The target is a DUF1330 domain-containing protein from Bacteroidota.

Target sequence: MNPYLLTYVNAPSPVSPHLAGKKMMENYSILLLLDAQPDWLAKSRPERADFYHSYLQPLFHQYASTCRIRLFDSEFFHARISDFILIETSNLADYQDLIEQLRDTAFYSVPYFAVRDIIVAKENAFLEYNARQGIA

Starting nanobody, numbered sequentially along the chain: QVQLVESGGGLVQPRGSLRLSCAASGFTFSRAIISWYRQAPGKEREMVSTILIRTGSANYSDSVKGRFTISRDNAKNTVYLHMNSLKPEDTAVYYCNASNKYGNPWGQGTQVTVSS

Predicted starting complex, target first:
């Protein structure tokens, strides 16, 4: 059985427009590092697919205009982190709302996945620093 | 005591309409995500529609888009499935399911039969 529903992403392209053109926009990359828990691992592949399609996919689609969300299967490459979610956004309020709703689902609260770490970063942030310092 | 109770099923003629209800208790309704599923005899249970209660955002399977509408009434802790343009292939037991902090509880189901 495939224990990695989160790697089974058939979602439409995450090319949803983010808030391009807004003054002083900051674009963040957020990694949620996940460890699949026993209650998730005990589910059949159809049960995992049902959870994703009924609960995670609609939630992610609710925020797709401001949050680009990609799901990754990492159990082959990491001893502890089974999956991770990459969220790209310039709207941290929407990210916070997404996480709050996720916390109220079985994903987070049973839990089906333990959030082991959250990494927040800005892509190529050194380019912004260089521009401020007049460095090409 | 998480509880989901479906009602409103029955026998209906083709192209008819029906409204199903899913009454919820034992969890915070306003923060939940609730889905309707259906299962016809001899078939796998399939998702029909999902609603994010906090926002009212709804999603539908391709087989019911344009014919079914999911909605919520926060005052009654109830989700509805408004079914229009019913077809014989819509005949099934309809279940609601929720995602909450205790898991994904199911209701007992309500039978919908569309006469051929």
């Amino acid at each position: 059985m495939n224990p990695y529903l989160l790697t089974y992403v058939n979602a439409p392209s995450p090319v949803s427009p983010h808030l391009a053109g807004k003054k002083m926009m900051e674009n963040y990359s957020i990694l949620l590092l996940l460890d699949a828990q026993p209650d998730w691992l005990a589910k059949s592949r159809p049960e995992r697919a049902d959870f994703y399609h009924s609960y995670l996919q609609p939630l992610f689609h609710q925020y797709a205009s401001t949050c680009r969300i990609r799901l990754f299967d990492s159990e082959f490459f990491h001893a502890r982190i089974s999956d991770f979610i990459l969220i790209e956004t310039s709207n941290l309020a929407d990210y916070q709302d997404l996480i709050e709703q996720l916390r109220d689902t079985a994903f987070y609260s049973v839990p089906y996945f333990a959030v082991r770490d959250i990494i927040v970063a800005k892509e190529n942030a050194f380019l912004e620093y260089n521009a401020r310092q007049g460095i090409a | 005591q998480v509880q989901l109770v479906e009602s409103g099923g029955g026998l209906v003629q083709p192209r008819g309409s029906l409204r199903l209800s899913c009454a919820a208790s034992g969890f915070t309704f306003s923060r939940a995500i609730i889905s309707w599923y259906r299962q016809a005899p001899g078939k796998e249970r399939e998702m029909v529609s999902t609603i994010l209660i906090r926002t009212g955002s709804a999603n539908y399977s391709d087989s019911v888009k344009g014919r079914f509408t999911i909605s919520r009434d926060n005052a009654k802790n109830t989700v509805y499935l408004h079914m229009n343009s019913l077809k014989p292939e819509d005949t099934a037991v309809y279940y609601c399911n929720a995602s909450n902090k205790y898991g994904n509880p199911w209701g007992q189901g309500t039978q919908v039969t569309v006469s051929s």

All structures and changes in binding described here are computed predictions, not laboratory measurements.

## Mutant 1: N100D

The change N100D, in the binder's CDR3, is predicted to weaken binding. N100 forms a backbone-to-backbone hydrogen bond with target A106, whereas the mutant cannot be placed reliably on the target. Aspartate could make the same bond, so the cause may be its negative charge near target D104. The starting sequence remains the working design.

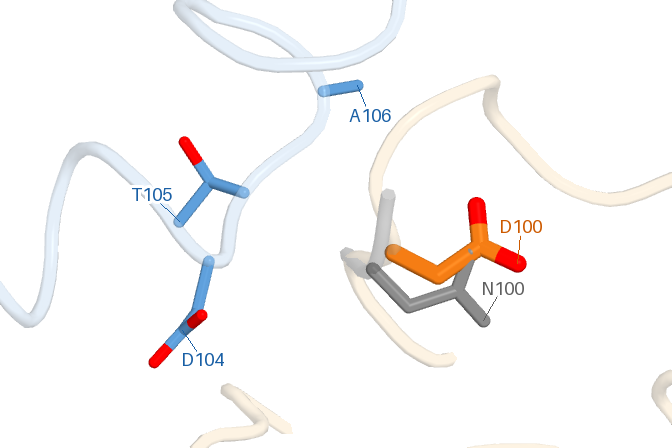
N100D laid onto the earlier design's pose, with the old side chain in gray, the new one in orange and target D104, T105 and A106 in blue. Each close-up shows one of several predicted models, with close polar atoms joined by dashes; some don't hold up in repeat predictions, and the text doesn't count them.

## Mutant 2: N100D and N104H

Pairing N100D with a second CDR3 change, N104H, comes out behind in the prediction. Binder N104 ordinarily rests against target F51 and hydrogen bonds to target Y112, but the double mutant has no dependable binding mode. Since N100D is unfavorable alone, the effect of the histidine remains unclear. Neither change is kept.

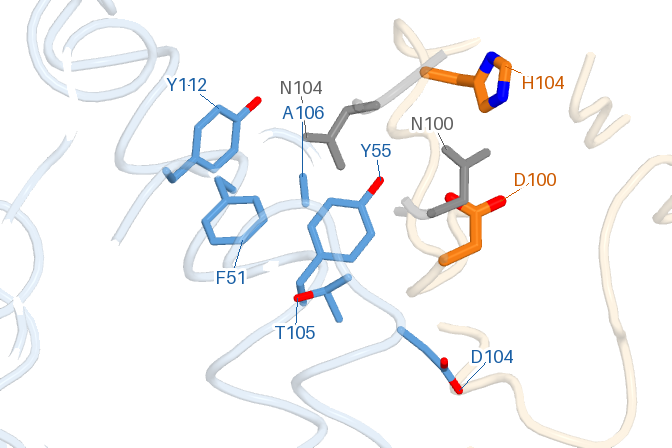
N100D and N104H among target F51, Y55, D104, A106 and Y112.

## Mutant 3: N104E

With N104E in CDR3, predicted binding is improved. Glutamate preserves the contact with target F51 and the hydrogen bond to target Y112, while adding packing against that tyrosine and a salt bridge to target K43. Its extra length and negative charge plausibly let it reach the lysine without leaving the aromatic residues.

Nearby, the backbones of binder N100 and G103 gain hydrogen bonds to target S109. N100 gives up its bond to target A106, and binder T50 loses its packing against target P58. This mutant becomes the working design.

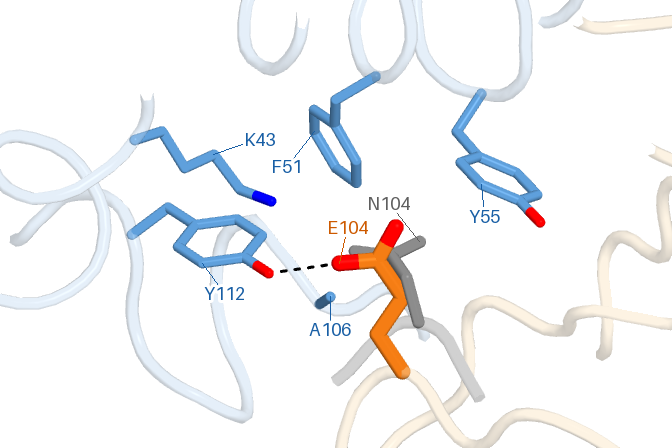
N104E beside target K43, F51 and Y112.

## Mutant 4: L52V

In CDR2, L52V leaves predicted binding essentially unchanged. Leucine lies against target P58 and Q62, while the shorter valine only grazes these residues and target Q101. A smaller hydrophobic side chain appears tolerable but offers no advantage, and leucine is retained.

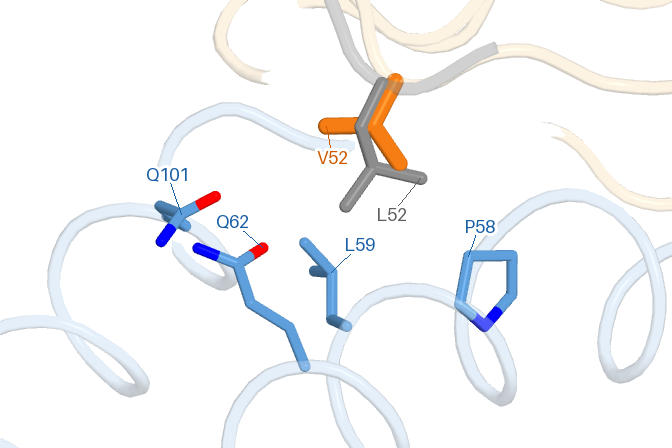
L52V facing target P58, L59, Q62 and Q101.

## Mutant 5: L52K

At the same CDR2 position, L52K is predicted to bind much worse. The leucine's contacts with target P58 and Q62 give way to an uncertain placement of the whole binder. Given the tolerance for valine, a likely cause is the cost of partly burying a charge against an uncharged surface. The change is discarded.

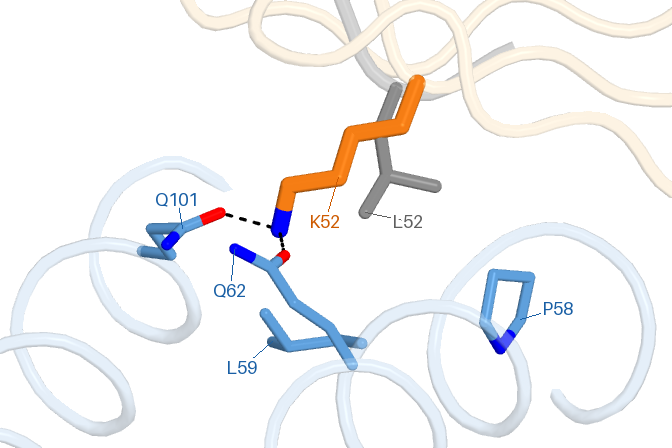
L52K with target P58, L59, Q62 and Q101.

## Mutant 6: T50Q and G103N

Together, T50Q in CDR2 and G103N in CDR3 produce a large predicted loss. In the working design, T50 sits against target S54 and hydrogen bonds to its backbone, and the G103 backbone bonds to target S109. No convincing complex emerges for the mutant. Both replacements are larger and could crowd these close approaches, but their effects cannot be separated, and both are dropped.

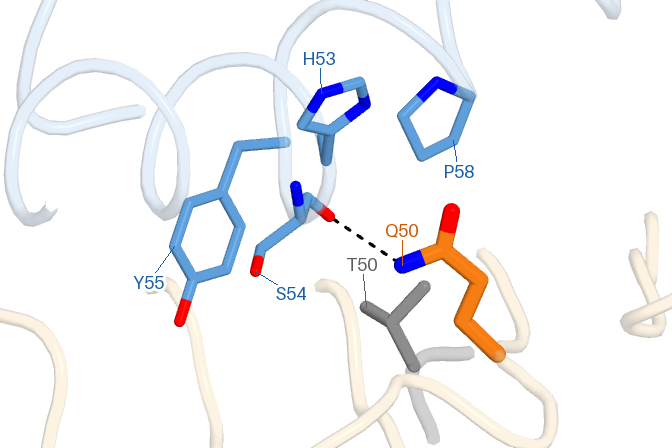
T50Q near target H53, S54, Y55 and P58.

## Mutant 7: E104M

The CDR3 change E104M is predicted to destabilize the complex severely. Glutamate engages target K43, F51 and Y112, whereas with methionine the binder finds no well-defined position. Methionine could in principle lie against the aromatic rings, which suggests that the missing salt bridge and hydrogen bond matter more than nonpolar contact here. E104 stays.

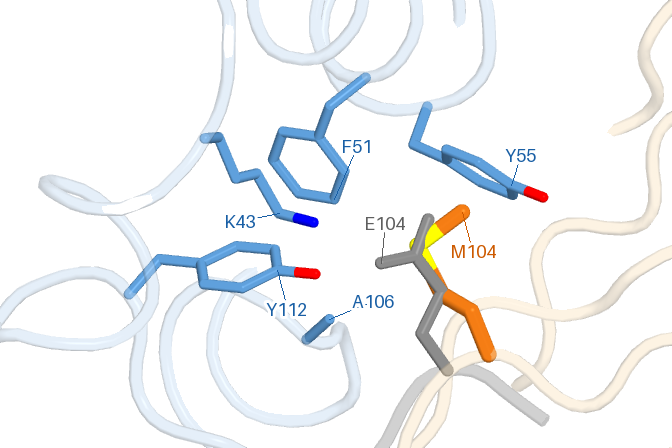
E104M next to target K43, F51 and Y112.

## Mutant 8: N59S

The CDR2 mutant N59S comes out about level in the prediction. Asparagine and serine both merely brush target P58, consistent with a peripheral position that contributes little. A new contact between binder K101 and target D104 brings no evident benefit, and the working design is left as it is.

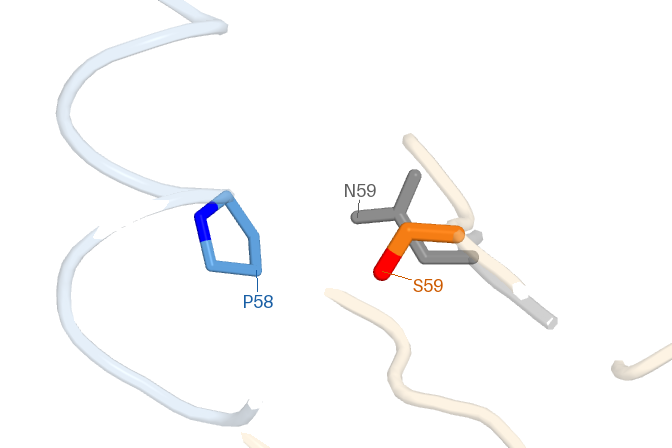
N59S alongside target P58.

## Mutant 9: S99G and Y102K

Combining S99G and Y102K in CDR3 gives a predicted gain. Binder S99 leans on target Y55 and hydrogen bonds to the backbone of target A106. Glycine instead bonds to both through its own backbone, perhaps because the loop can settle closer without a side chain. At binder position 102, a tyrosine that only skims target S109 becomes a lysine that forms a salt bridge with target D39 and lies against target V110. Lysine suits such a site, having a charged tip on a nonpolar stem.

Elsewhere, binder R31, T50 and T55 gain packing against target E100, P58 and Q62, respectively. Binder S35 and N97 each lose a hydrogen bond to target Y55, and T50 loses its packing against target S54. This mutant alone cannot apportion the gain, and both changes enter the working design.

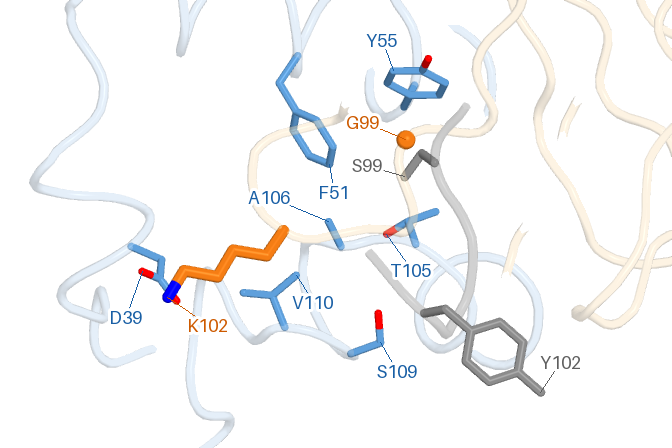
S99G and Y102K with target D39, Y55, A106, S109 and V110.

## Mutant 10: K101R

With K101R in CDR3, predicted binding is sharply reduced. The local contacts do not explain this, since lysine makes only glancing contact with target V110, and arginine with target S109 and V110. The effect may be indirect: binder E104 loses its salt bridge to target K43 and its packing against target F51, and binder R31 no longer rests on target E100. Although binder N97 recovers a hydrogen bond to target Y55, the change is not kept.

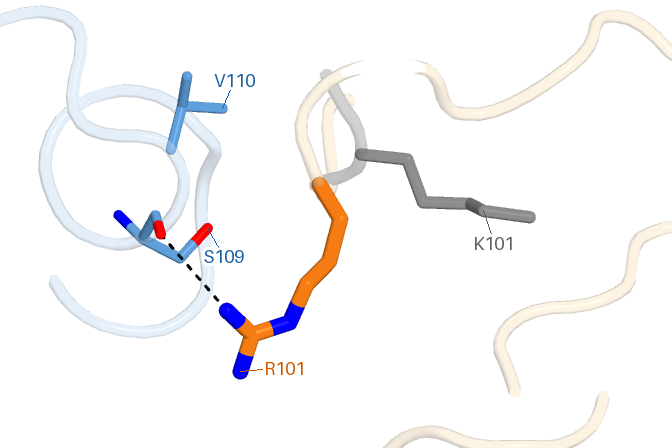
K101R near target S109 and V110.

## Mutant 11: E104R

Reversing a CDR3 charge with E104R puts the mutant far behind in the prediction. Arginine finds a salt bridge with target D50 but abandons the glutamate's contacts with target K43, F51 and Y112. Repulsion from K43 probably turns it away, and the new ion pair appears to be a poor substitute. The working design retains glutamate.

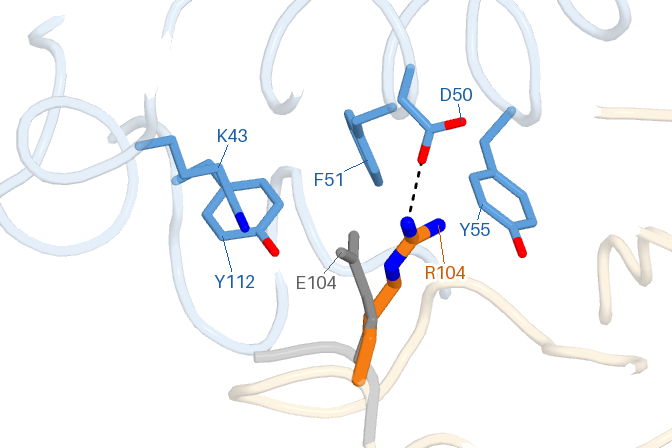
E104R among target K43, D50, F51 and Y112.

## Mutant 12: S35A and E104M

The mutant carrying S35A in CDR1 and E104M in CDR3 is predicted to bind worse. Alanine keeps the serine's contact with target Y55 but lacks the hydroxyl to bond to the backbone of target S54. Methionine makes no lasting contact in place of those with target K43, F51 and Y112.

The surrounding interface also shifts, with target Y55 gaining a hydrogen bond to binder Y37 and losing one to binder G99. The earlier result for E104M makes it the likelier cause, although S35A is not tested alone. Neither change is carried forward.

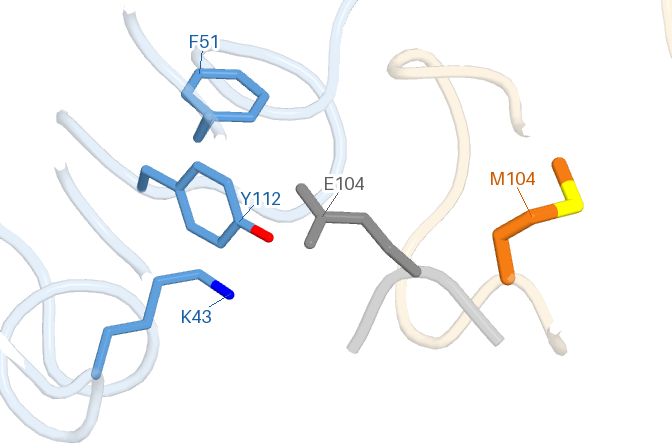
E104M with target K43, F51 and Y112.

## Mutant 13: S35K

The CDR1 change S35K brings a large predicted loss. Serine fits against target Y55 while bonding to the backbone of target S54, and the lysine mutant has no reliable bound arrangement. There is probably too little room for a long, charged side chain so close to the target helix. S35 is retained.

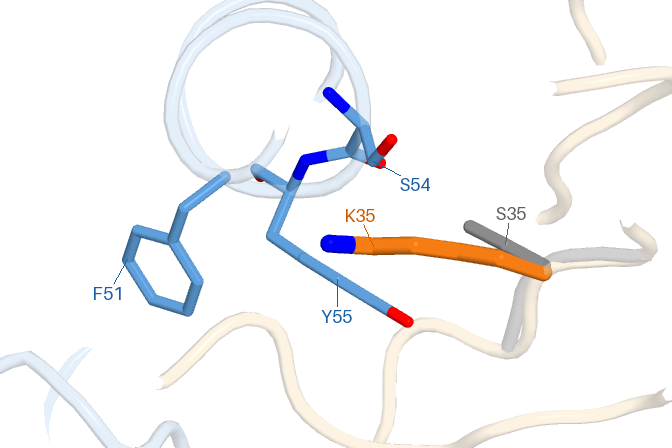
S35K laid onto the earlier design's pose, with target F51, S54 and Y55.

## Mutant 14: S57G

In CDR2, S57G comes out ahead in the prediction. Serine hydrogen bonds to target Q62, whereas glycine scarcely reaches it, so the contacts do not account for the improvement. One possibility is that glycine allows a more relaxed backbone conformation in this loop. S57G joins the working design.

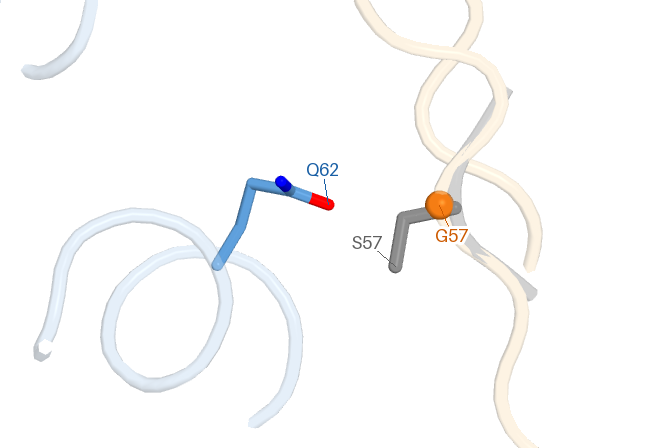
S57G beside target Q62.

## Mutant 15: L52H

Introducing L52H into CDR2 is predicted to destabilize the complex greatly. Leucine at this stage nestles against target P58, L59 and Q62, while histidine leaves the binder's placement unresolved. Taken with the valine and lysine mutants, this suggests that the patch prefers an aliphatic side chain to a polar ring or a charge. Leucine stays.

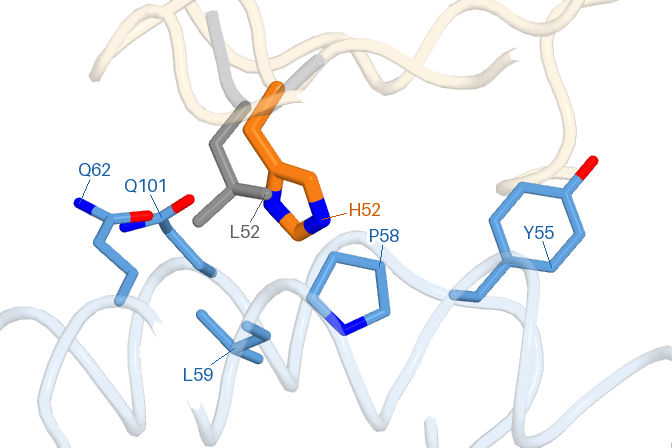
L52H facing target Y55, P58, L59 and Q62.

## Mutant 16: R54L and E104T

When R54L in CDR2 accompanies E104T in CDR3, predicted binding is greatly reduced. Leucine maintains the arginine's contact with target Q101 but loses its packing and salt bridge with target D97. Threonine, short and neutral, keeps none of the glutamate's contacts with target K43, F51 and Y112. Among other shifts, binder G99 loses its hydrogen bond to target Y55. Each change removes a salt bridge, so either or both could be responsible, and neither is adopted.

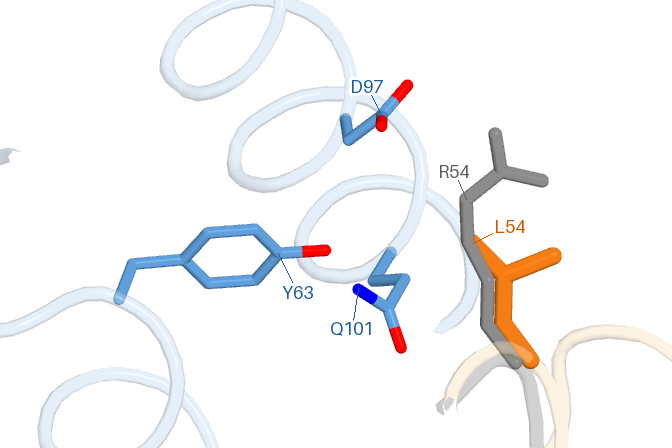
R54L near target Y63, D97 and Q101.

## Mutant 17: G99S

G99S, which restores the starting residue at this CDR3 position, is predicted to bind much worse. Serine keeps the backbone bond to target A106 and presses against target Y55 and T105, while the backbone bond to Y55 passes to binder A98. Farther away, binder R31, I33 and R54 lose packing against target E100, L59 and D97, respectively, suggesting that even a small side chain alters how the binder sits.

This reversal shows that glycine matters to the prediction in the presence of K102 and G57, though it leaves the separate contribution of K102 unknown. G99 is retained.

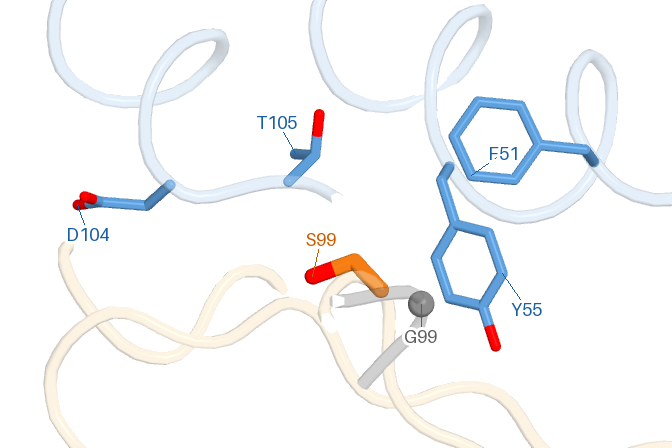
G99S among target F51, Y55, D104 and T105.

## The resulting design

The best design overall is mutant 14, which carries S57G, S99G, Y102K and N104E. It is predicted to bind far better than the starting nanobody, and its interface is modelled with confidence.

Final sequence: QVQLVESGGGLVQPRGSLRLSCAASGFTFSRAIISWYRQAPGKEREMVSTILIRTGGANYSDSVKGRFTISRDNAKNTVYLHMNSLKPEDTAVYYCNAGNKKGEPWGQGTQVTVSS

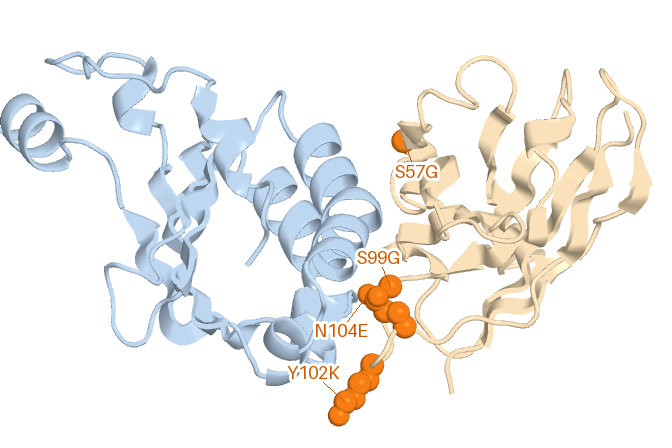
The whole final complex, with the target in pale blue, the binder in pale orange and the side chains that differ from the start as orange spheres.

The predictions favor a binder that fits closely along the target helix bearing S54, Y55, P58, L59 and Q62. Binder I33 and L52 supply aliphatic packing there, while the small hydroxyl-bearing S35, T50 and T55, together with framework Y37, supply hydrogen bonds. Glycine is preferred to serine at binder position 99, where the backbone bonds to target Y55 and A106, and for less clear reasons at position 57.

Around this core, the favored design matches the target's charges. The best-supported choice is glutamate at binder position 104, which reaches target K43, F51 and Y112 at once. Binder R31, R54 and K102 pair with target D104, D97 and D39, respectively, although none is tested in isolation.

Within the binder, the predictions tolerate valine at 52 and serine at 59. They argue against lysine at 35, lysine or histidine at 52, aspartate at 100, the seemingly conservative arginine at 101, and giving up the negative charge at 104.